# Side-chain swaps in a minibinder against Mn catalase-like protein

Target, Mn catalase-like protein: MKGLQFFGNRVEDAANAFIDVLKYSDQSVTYPDFKDIDPWPDEIINMFYVIWKNAKFSELSAIIMYTQQSSRFEEISELMLGIGLVEMRHLDKISDFLQKADPYEDYSTMNINPTIEIGSTWEQALKIALNSEIETIGHYKKIQRAIAQYEERSDYNDVNYFLEKLIADEEHHMKLLKEAMGMDKATKGVTVIIK

Starting binder: MKKKKKTTKKKVEELKEEVMEAVLAYVEEHGGSDDDMLLVYAAALAELTEQAKKHNLDPETVEILFLEIFEFLRKLKKILKQ

Here is the predicted structure of the unmutated complex.
Amino acid sequence: MKGLQFFGNRVEDAANAFIDVLKYSDQSVTYPDFKDIDPWPDEIINMFYVIWKNAKFSELSAIIMYTQQSSRFEEISELMLGIGLVEMRHLDKISDFLQKADPYEDYSTMNINPTIEIGSTWEQALKIALNSEIETIGHYKKIQRAIAQYEERSDYNDVNYFLEKLIADEEHHMKLLKEAMGMDKATKGVTVIIK
Amino acid sequence: MKKKKKTTKKKVEELKEEVMEAVLAYVEEHGGSDDDMLLVYAAALAELTEQAKKHNLDPETVEILFLEIFEFLRKLKKILKQ
């Protein structure tokens, strides 16, 4: 059963799909460099850990949700995989930030909140995913408001720009999901998208 | 019910070890750049998702396994960048 041969095929398939990850992110906003990040107060660190793995709609839970939706619903498979890959990059980038901002790396004190809703149909999956994006944007904006009291820090702009990048990607995901919701009605009849 | 849960847990741990072994070989071959590591994360999750489908594993089990694999891969990434 073990063999690099089977895993190697999976990596090759992912690599062939990876080229489009930029399509699923907001390319007008880039990640900052974390080389000058100093330790941050526990209040801010805890908020990042919440959105990383603990919140109902965390980056970790979103990765699983999107990947499961991609596997289950052929109609939206490419879309959900692409979004899920962007969320994977978010998870990795937040980990990079926390490696600098939380040098004690006390991850063992925060539990996963693993309630993951997939949906029973591809239409329901889109609605669940859209709600997830809305909630995630709210969490990042809450962190932005919390760090405003630290705007005199030399690394403030890097952390704020990081949050702007994360928010921009989630807003792009909302756009893509809303477009797909109109697409589902195109196969069944005219969609009236008003106002 | 008990027997089914115990059997599923054992299969899950065996899958985790197989994925970790294969991922390690891939990272050693490719050097572990940020983009390469993203491909590794994606490949690991794609394999986990396929196995979850085959073995009817719930998404919460996949989440736990992915986090464990991700944490391992983060450590490897740090070693390779040193």

All structures and outcomes here were predicted by computer, and none was measured in an experiment.

## Trial 1: L38E, A42D, A44F, E47D

The starting design served as the first reference. In its second helix, Leu38 lay against target Met88 and Arg89, Ala42 met target Met88, Ala44 grazed target Phe7, and Glu47 formed a salt bridge with target Arg10.

The swaps were expected to reduce affinity greatly. The variant could not be placed reliably on the target, so its contacts were unknown. Putting carboxylates beside a methionine was a plausible cause, since burying an unpaired charge is costly.

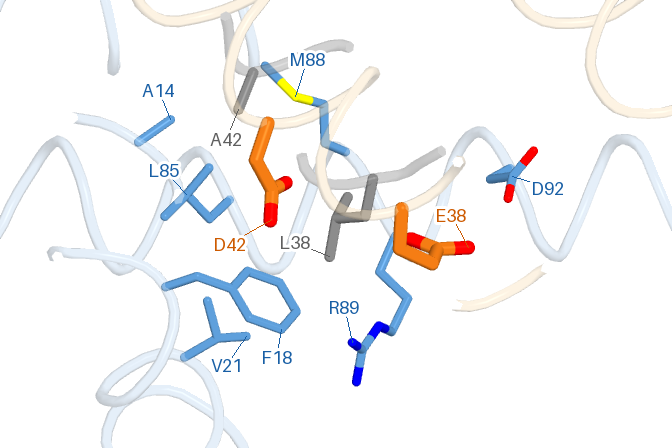
L38E and A42D laid onto the reference pose near target Met88 and Arg89, with old side chains gray, new ones orange and target residues blue. Throughout, dashed lines are the polar contacts of just the one model drawn; the text counts only contacts that most of the models share.

## Trial 2: E18Q, A25T

In the binder's first helix, Glu18 rested on target Met1 and Ala25 on target Leu4.

A reduction in affinity was expected, and the reference stood. Neither new residue kept a steady contact, and distant contacts with target Ile116 also vanished. Losing hold of the target's N-terminus may have loosened the overall fit.

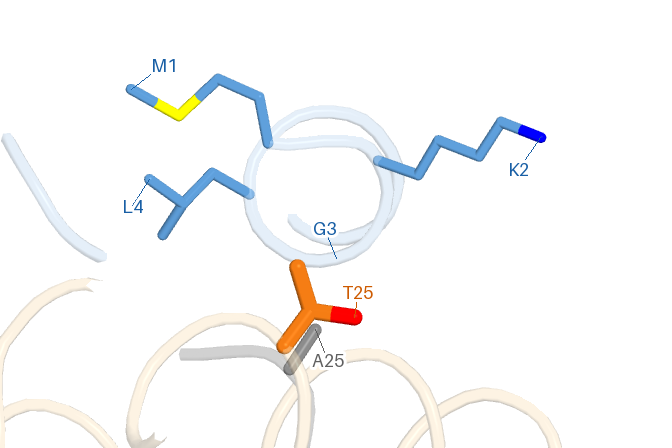
A25T with target Met1 through Leu4.

## Trial 3: E21I, R74Q

Binder Glu21 had no lasting partner. Arg74, in the binder's third helix, formed salt bridges with target Asp92 and Asp96, touched target Ser95 and hydrogen-bonded to target Gln99.

This pair was expected to reduce affinity sharply. Binder Gln74 only skimmed the surface, and the binder shifted, losing contacts with target Phe7. A shorter, neutral side chain probably could not replace arginine at this acidic patch.

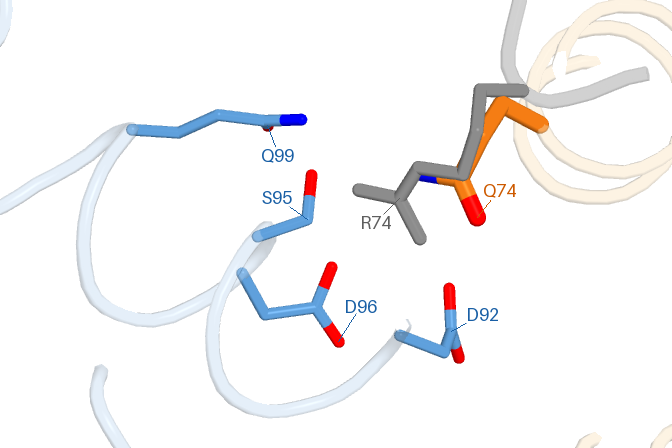
R74Q with target Asp92, Ser95, Asp96 and Gln99.

## Trial 4: E63A, L67F

In the third helix, binder Glu63 sat among target Leu60, Ser61, Ile64 and Ile116, while binder Leu67 touched target Trp52 and Leu60.

The swaps were expected to enhance affinity, and both entered the reference. Binder Ala63 still met target Leu60 and Ile64, and binder Phe67 added target Lys53 to leucine's partners. Removing a charge from hydrophobic surroundings could have helped, as could the broader ring; their contributions were not separated.

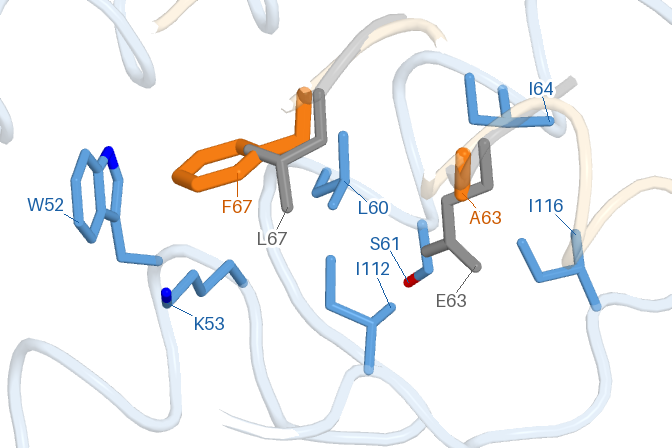
E63A and L67F with target Trp52, Lys53, Leu60 and Ile64.

## Trial 5: V40A

Val40, in the binder's second helix, leaned on target Phe7.

This lone swap was expected to enhance affinity and was carried forward. Binder Ala40 hardly reached the ring, but binder Asp35 gained contact with target Phe18, and binder Lys77 regained a salt bridge with target Asp92. The smaller side chain perhaps let the helices settle more comfortably, trading a local contact for gains elsewhere.

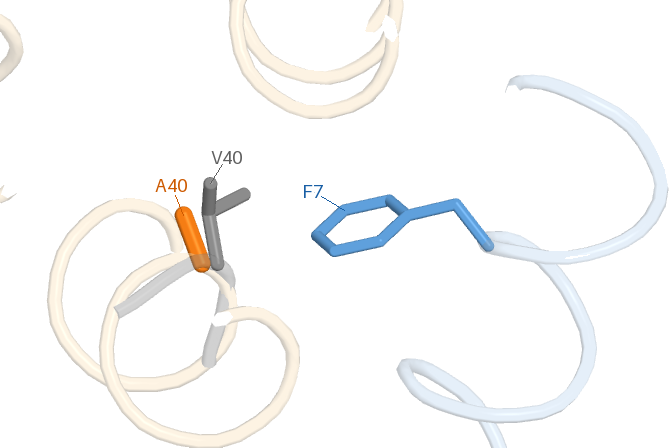
V40A beside target Phe7.

## Trial 6: D35V, A43Q, E47W, V62N

Binder Asp35 and Glu47 formed salt bridges with target Arg89 and Arg10, respectively. Binder Ala43 nestled among target Phe7, Arg10 and Val11, and binder Val62 touched target Ile64.

Expected affinity fell steeply. Both salt bridges disappeared, with binder Val35 keeping only target Phe18 and binder Trp47 meeting target Gly3. Binder Gln43 retained just target Phe7, and binder Asn62 made only glancing contacts. Lost charge pairing and crowding at position 43 were both plausible causes.

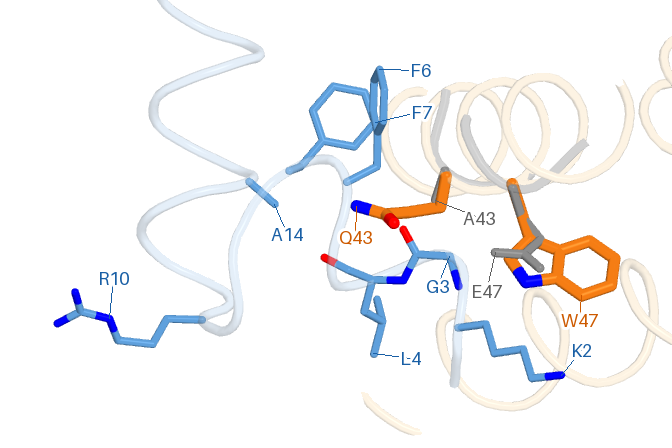
A43Q and E47W with target Gly3, Phe7 and Arg10.

## Trial 7: P59N, K77R

Binder Pro59 lay against target Gln68, Ile116 and Ile118. Far along the same helix, Lys77 paired with target Asp92.

Together the swaps were expected to reduce affinity. Binder Asn59 hydrogen-bonded to target Gln68 and the Ile116 backbone, and binder Arg77 reached target Asp92 and Asp96. However, the binder moved and lost first-helix contacts with target Leu4 and Phe7, which may have outweighed the new bonds.

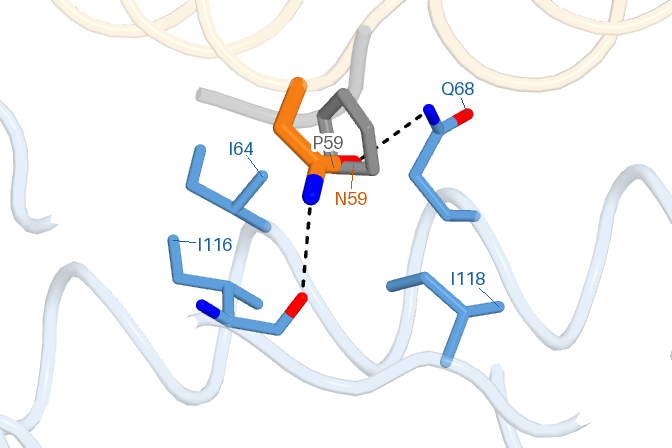
P59N with target Gln68, Ile116 and Ile118.

## Trial 8: L38A, Y41L, E50R, F67Q

Binder Leu38 touched target Phe18, Met88 and Arg89, and binder Tyr41 hydrogen-bonded to target Asp92. Binder Glu50 paired with target Arg10, while binder Phe67 covered the patch around target Trp52 and Leu60.

A large reduction in affinity was expected, and no dependable bound arrangement emerged. The swaps removed hydrophobic surface and a hydrogen-bond donor and put positive charge near an arginine, any of which might have been responsible.

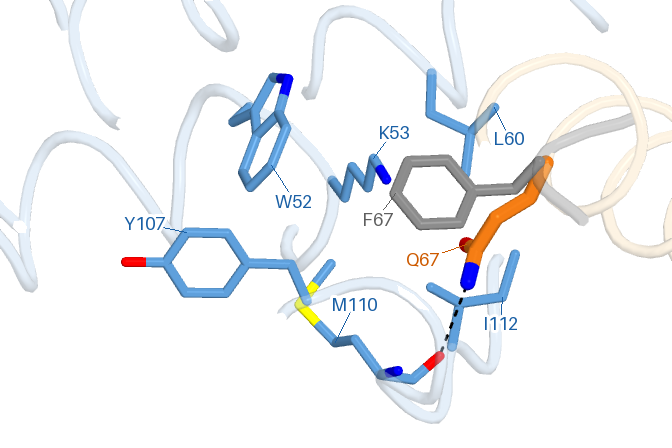
F67Q with target Trp52, Lys53, Leu60 and Ile112.

## Trial 9: A46K, V62I

Binder Ala46 just brushed target Arg10, and binder Val62 rested on target Ile64.

These swaps were expected to reduce affinity substantially. Binder Lys46 formed a salt bridge with target Asp13, but binder Ile62 scarcely touched target Ile64 and Gln68. Binder Ala42 and Ala43 also lost target Met88 and Val11, respectively. The helices may have fitted less snugly, although the contacts did not clearly explain so large an effect.

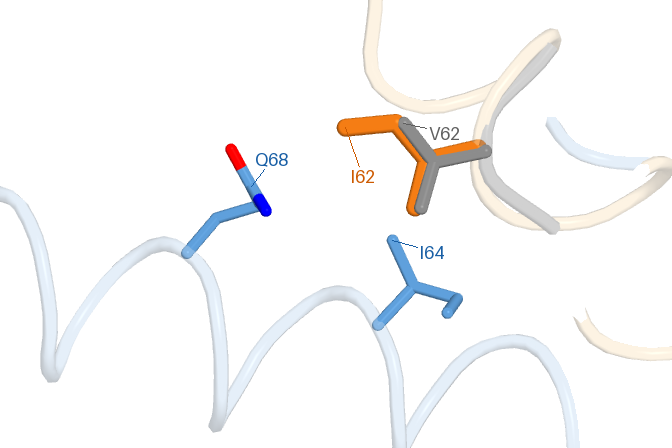
V62I with target Ile64 and Gln68.

## Trial 10: A42L, A63F

Binder Ala42 faced target Met88, and binder Ala63 faced target Leu60 and Ile64.

Enlarging both was expected to reduce affinity greatly. Binder Leu42 added target Leu85, and binder Phe63 reached the target loop from Ile112 to Ile116, yet contacts with target Leu4, Phe7 and Phe18 were lost elsewhere. The extra bulk probably acted as a wedge, gaining neighbors locally while disturbing the wider interface.

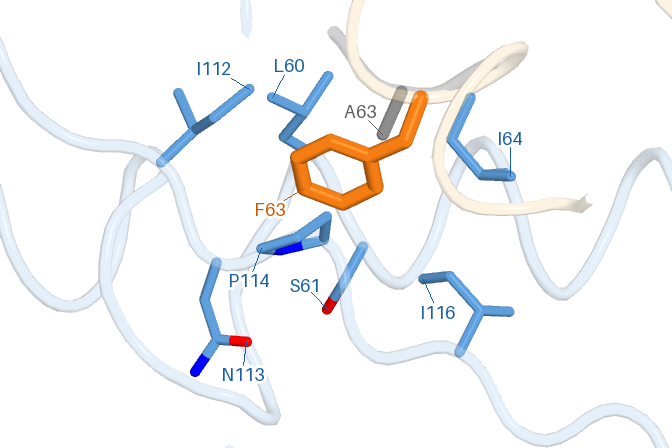
A63F with target Leu60, Ile64, Ile112, Pro114 and Ile116.

## Trial 11: A43S, E60I, A63L, F66M

Binder Ala43 touched target Phe7, Arg10 and Val11. Binder Glu60 lay along target Pro114 and Thr115 and hydrogen-bonded to the target's Ile116 backbone. Binder Ala63 and Phe66 shared target Leu60 and Ile64, with the ring also reaching target Ile63.

Predicted affinity dropped far below that of the reference. Binder Leu63 reached the target loop, but binder Ile60 let go of it. Binder Ser43 kept only target Phe7, and binder Met66 only target Ile64. Losing the backbone bond and aromatic coverage likely contributed.

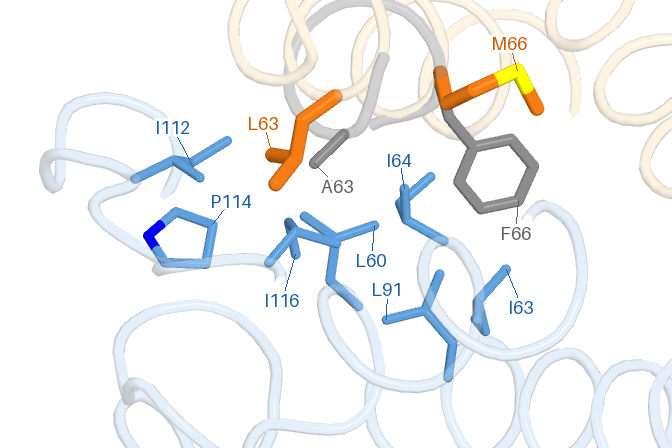
A63L and F66M with target Leu60, Ile63, Ile64 and Pro114.

## Trial 12: H30Y, D36T, L39E, A46K

Binder His30 and Asp36 had no steady partners. Binder Leu39 lay over target Ala14, Ala15 and Phe18, and binder Ala46 grazed target Arg10.

The set was expected to enhance affinity, and all four swaps joined the reference. Binder Tyr30 and Thr36 stayed clear of the target, binder Glu39 made only light contact, and binder Lys46 paired with target Asp13. That salt bridge may have helped, but it had also formed in trial 9, so it was no guarantee. The accompanying swaps evidently mattered.

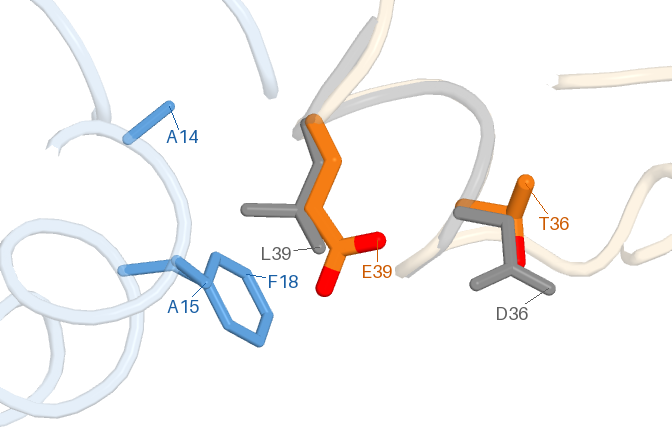
L39E and D36T with target Ala14, Ala15 and Phe18.

## Trial 13: E29H, Y30M, E39F, F70M

Binder Glu29 and Tyr30 made no lasting contact, and binder Glu39 skimmed target Ala14 and Ala15. Binder Phe70 spanned target Trp52, Leu91, Asp92 and Ser95.

The combination was expected to reduce affinity severely. Binder His29 and Met30 found no partners, and binder Phe39 settled on target Ala15. Binder Met70 retained only target Leu91, suggesting that a flexible chain covered this patch less well than a flat ring.

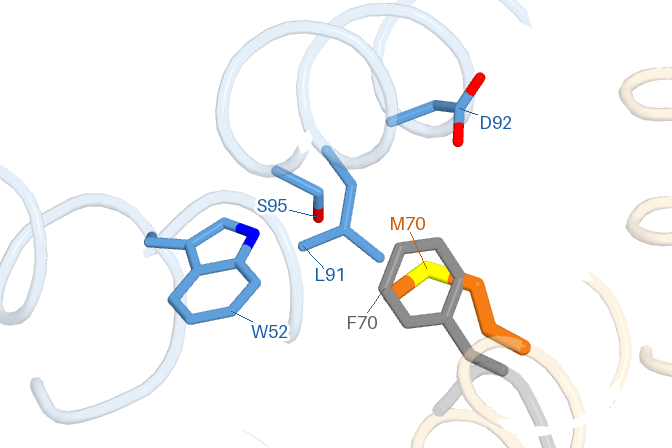
F70M with target Trp52, Leu91, Asp92 and Ser95.

## Trial 14: P59N

This swap returned alone, with binder Pro59 still against target Gln68, Ile116 and Ile118.

It was expected to reduce affinity. Binder Asn59 made the same hydrogen bonds as in trial 7, while binder Asp35 lost its salt bridge with target Arg89 and binder Leu38 left target Met88. Proline's rigid, nonpolar ring probably suited this spot better. New hydrogen bonds often gain little, because they replace bonds to water.

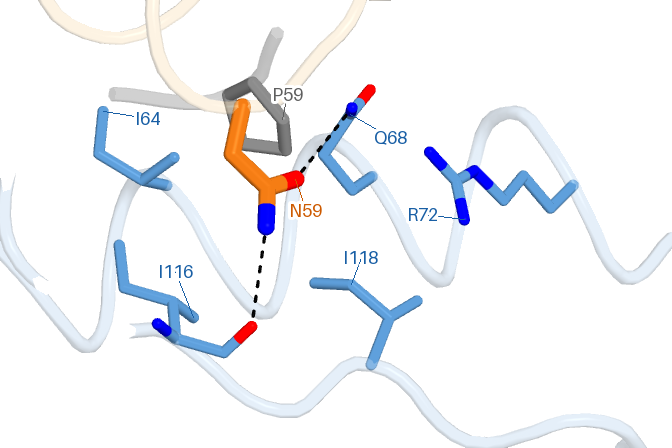
P59N with target Gln68, Arg72, Ile116 and Ile118.

## Trial 15: A22E, E47D

Binder Ala22 touched target Phe7, and binder Glu47 paired with target Arg10.

Affinity was expected to stay about the same, and the reference was retained. Binder Glu22 lay against target Phe6 and Phe7, and binder Asp47 preserved the salt bridge. Charge seemed to matter more than length at position 47, hinting that the other swaps drove the loss in trial 1.

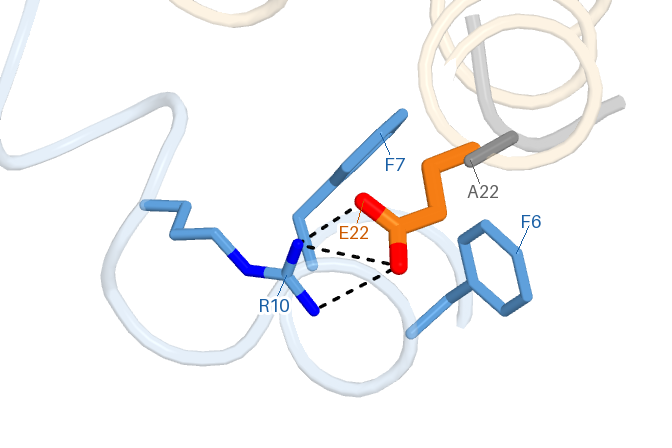
A22E with target Phe6, Phe7 and Arg10.

## Trial 16: Y41A, V62A, K77D, K78E

Binder Tyr41 hydrogen-bonded to target Asp92, and binder Lys77 paired with target Asp96. Binder Val62 lightly touched target Ile64 and Gln68, as binder Lys78 did target Gln99.

These swaps were expected to reduce affinity heavily, and the binder's position became too uncertain to assign contacts. Turning lysines into acids beside the target's aspartates probably caused repulsion, compounded by removal of the tyrosine.

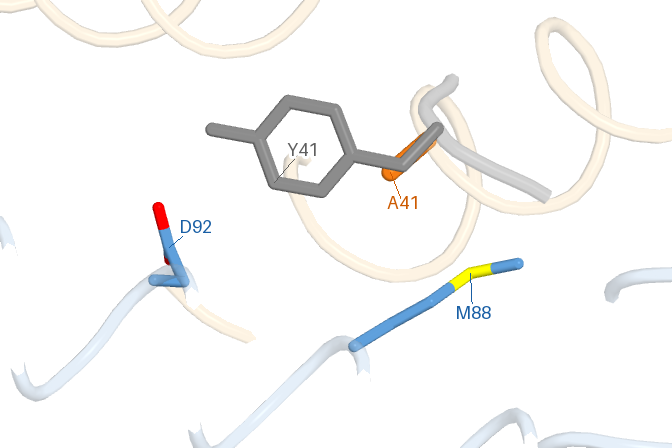
Y41A laid onto the reference pose near target Met88 and Asp92.

## Trial 17: A22I, Y26A, E47R, A63N

Binder Ala22 and Tyr26 touched target Phe7 and Val11, respectively. Binder Glu47 paired with target Arg10, and binder Ala63 met target Leu60 and Ile64.

A large loss of affinity was expected. The binder shifted: its Ile22 only grazed target Arg10, its Ala26 and Arg47 lacked steady partners, and its Asn63 kept just target Ile64. Charge reversal opposite an arginine was a likely contributor, alongside reduced hydrophobic contact.

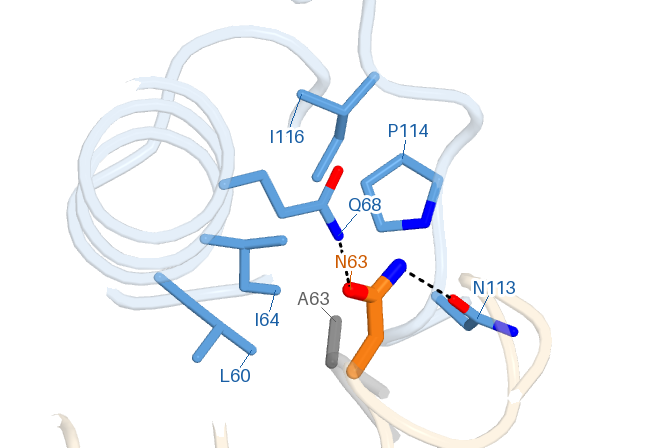
A63N with target Leu60 and Ile64.

## The final design and what the target favors

The best design came from trial 12 and carried H30Y, D36T, L39E, V40A, A46K, E63A and L67F. Its interface was predicted with confidence, and its swaps together were expected to enhance affinity greatly over the start.

Final binder: MKKKKKTTKKKVEELKEEVMEAVLAYVEEYGGSDDTMLEAYAAALKELTEQAKKHNLDPETVAILFFEIFEFLRKLKKILKQ

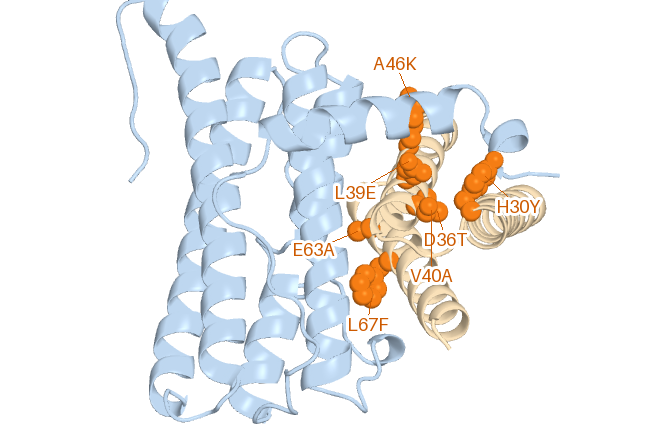
The final complex, with the target pale blue, the binder pale orange and side chains that differ from the start as orange spheres.

The predictions favored a hydrophobic center, with binder Phe66, Phe67 and Phe70 covering the surface around target Trp52, Leu60 and Ile64, and binder Leu38 and Leu45 meeting target Met88. Binder Ala22, Val23 and Tyr26 covered target Phe7 and Val11. Among these larger groups, alanine was favored at binder positions 40, 42, 43 and 63. Binder Pro59 and Glu60 held the loop around target Ile116.

Around that center, the predictions favored complementary polar groups. Binder Arg74, Lys77 and the Tyr41 hydroxyl faced target Asp92 and Asp96. Acids at binder positions 47 and 50 met target Arg10, binder Asp35 met target Arg89, and binder Lys46 met target Asp13.

Only V40A and P59N were tried alone, so the other preferences were inferred from grouped swaps or from contacts. Within that limit, the predictions favored avoiding bulk at the alanine positions, acids beside target Met88, loss of the aromatic rings or the proline, and removal or reversal of paired charges.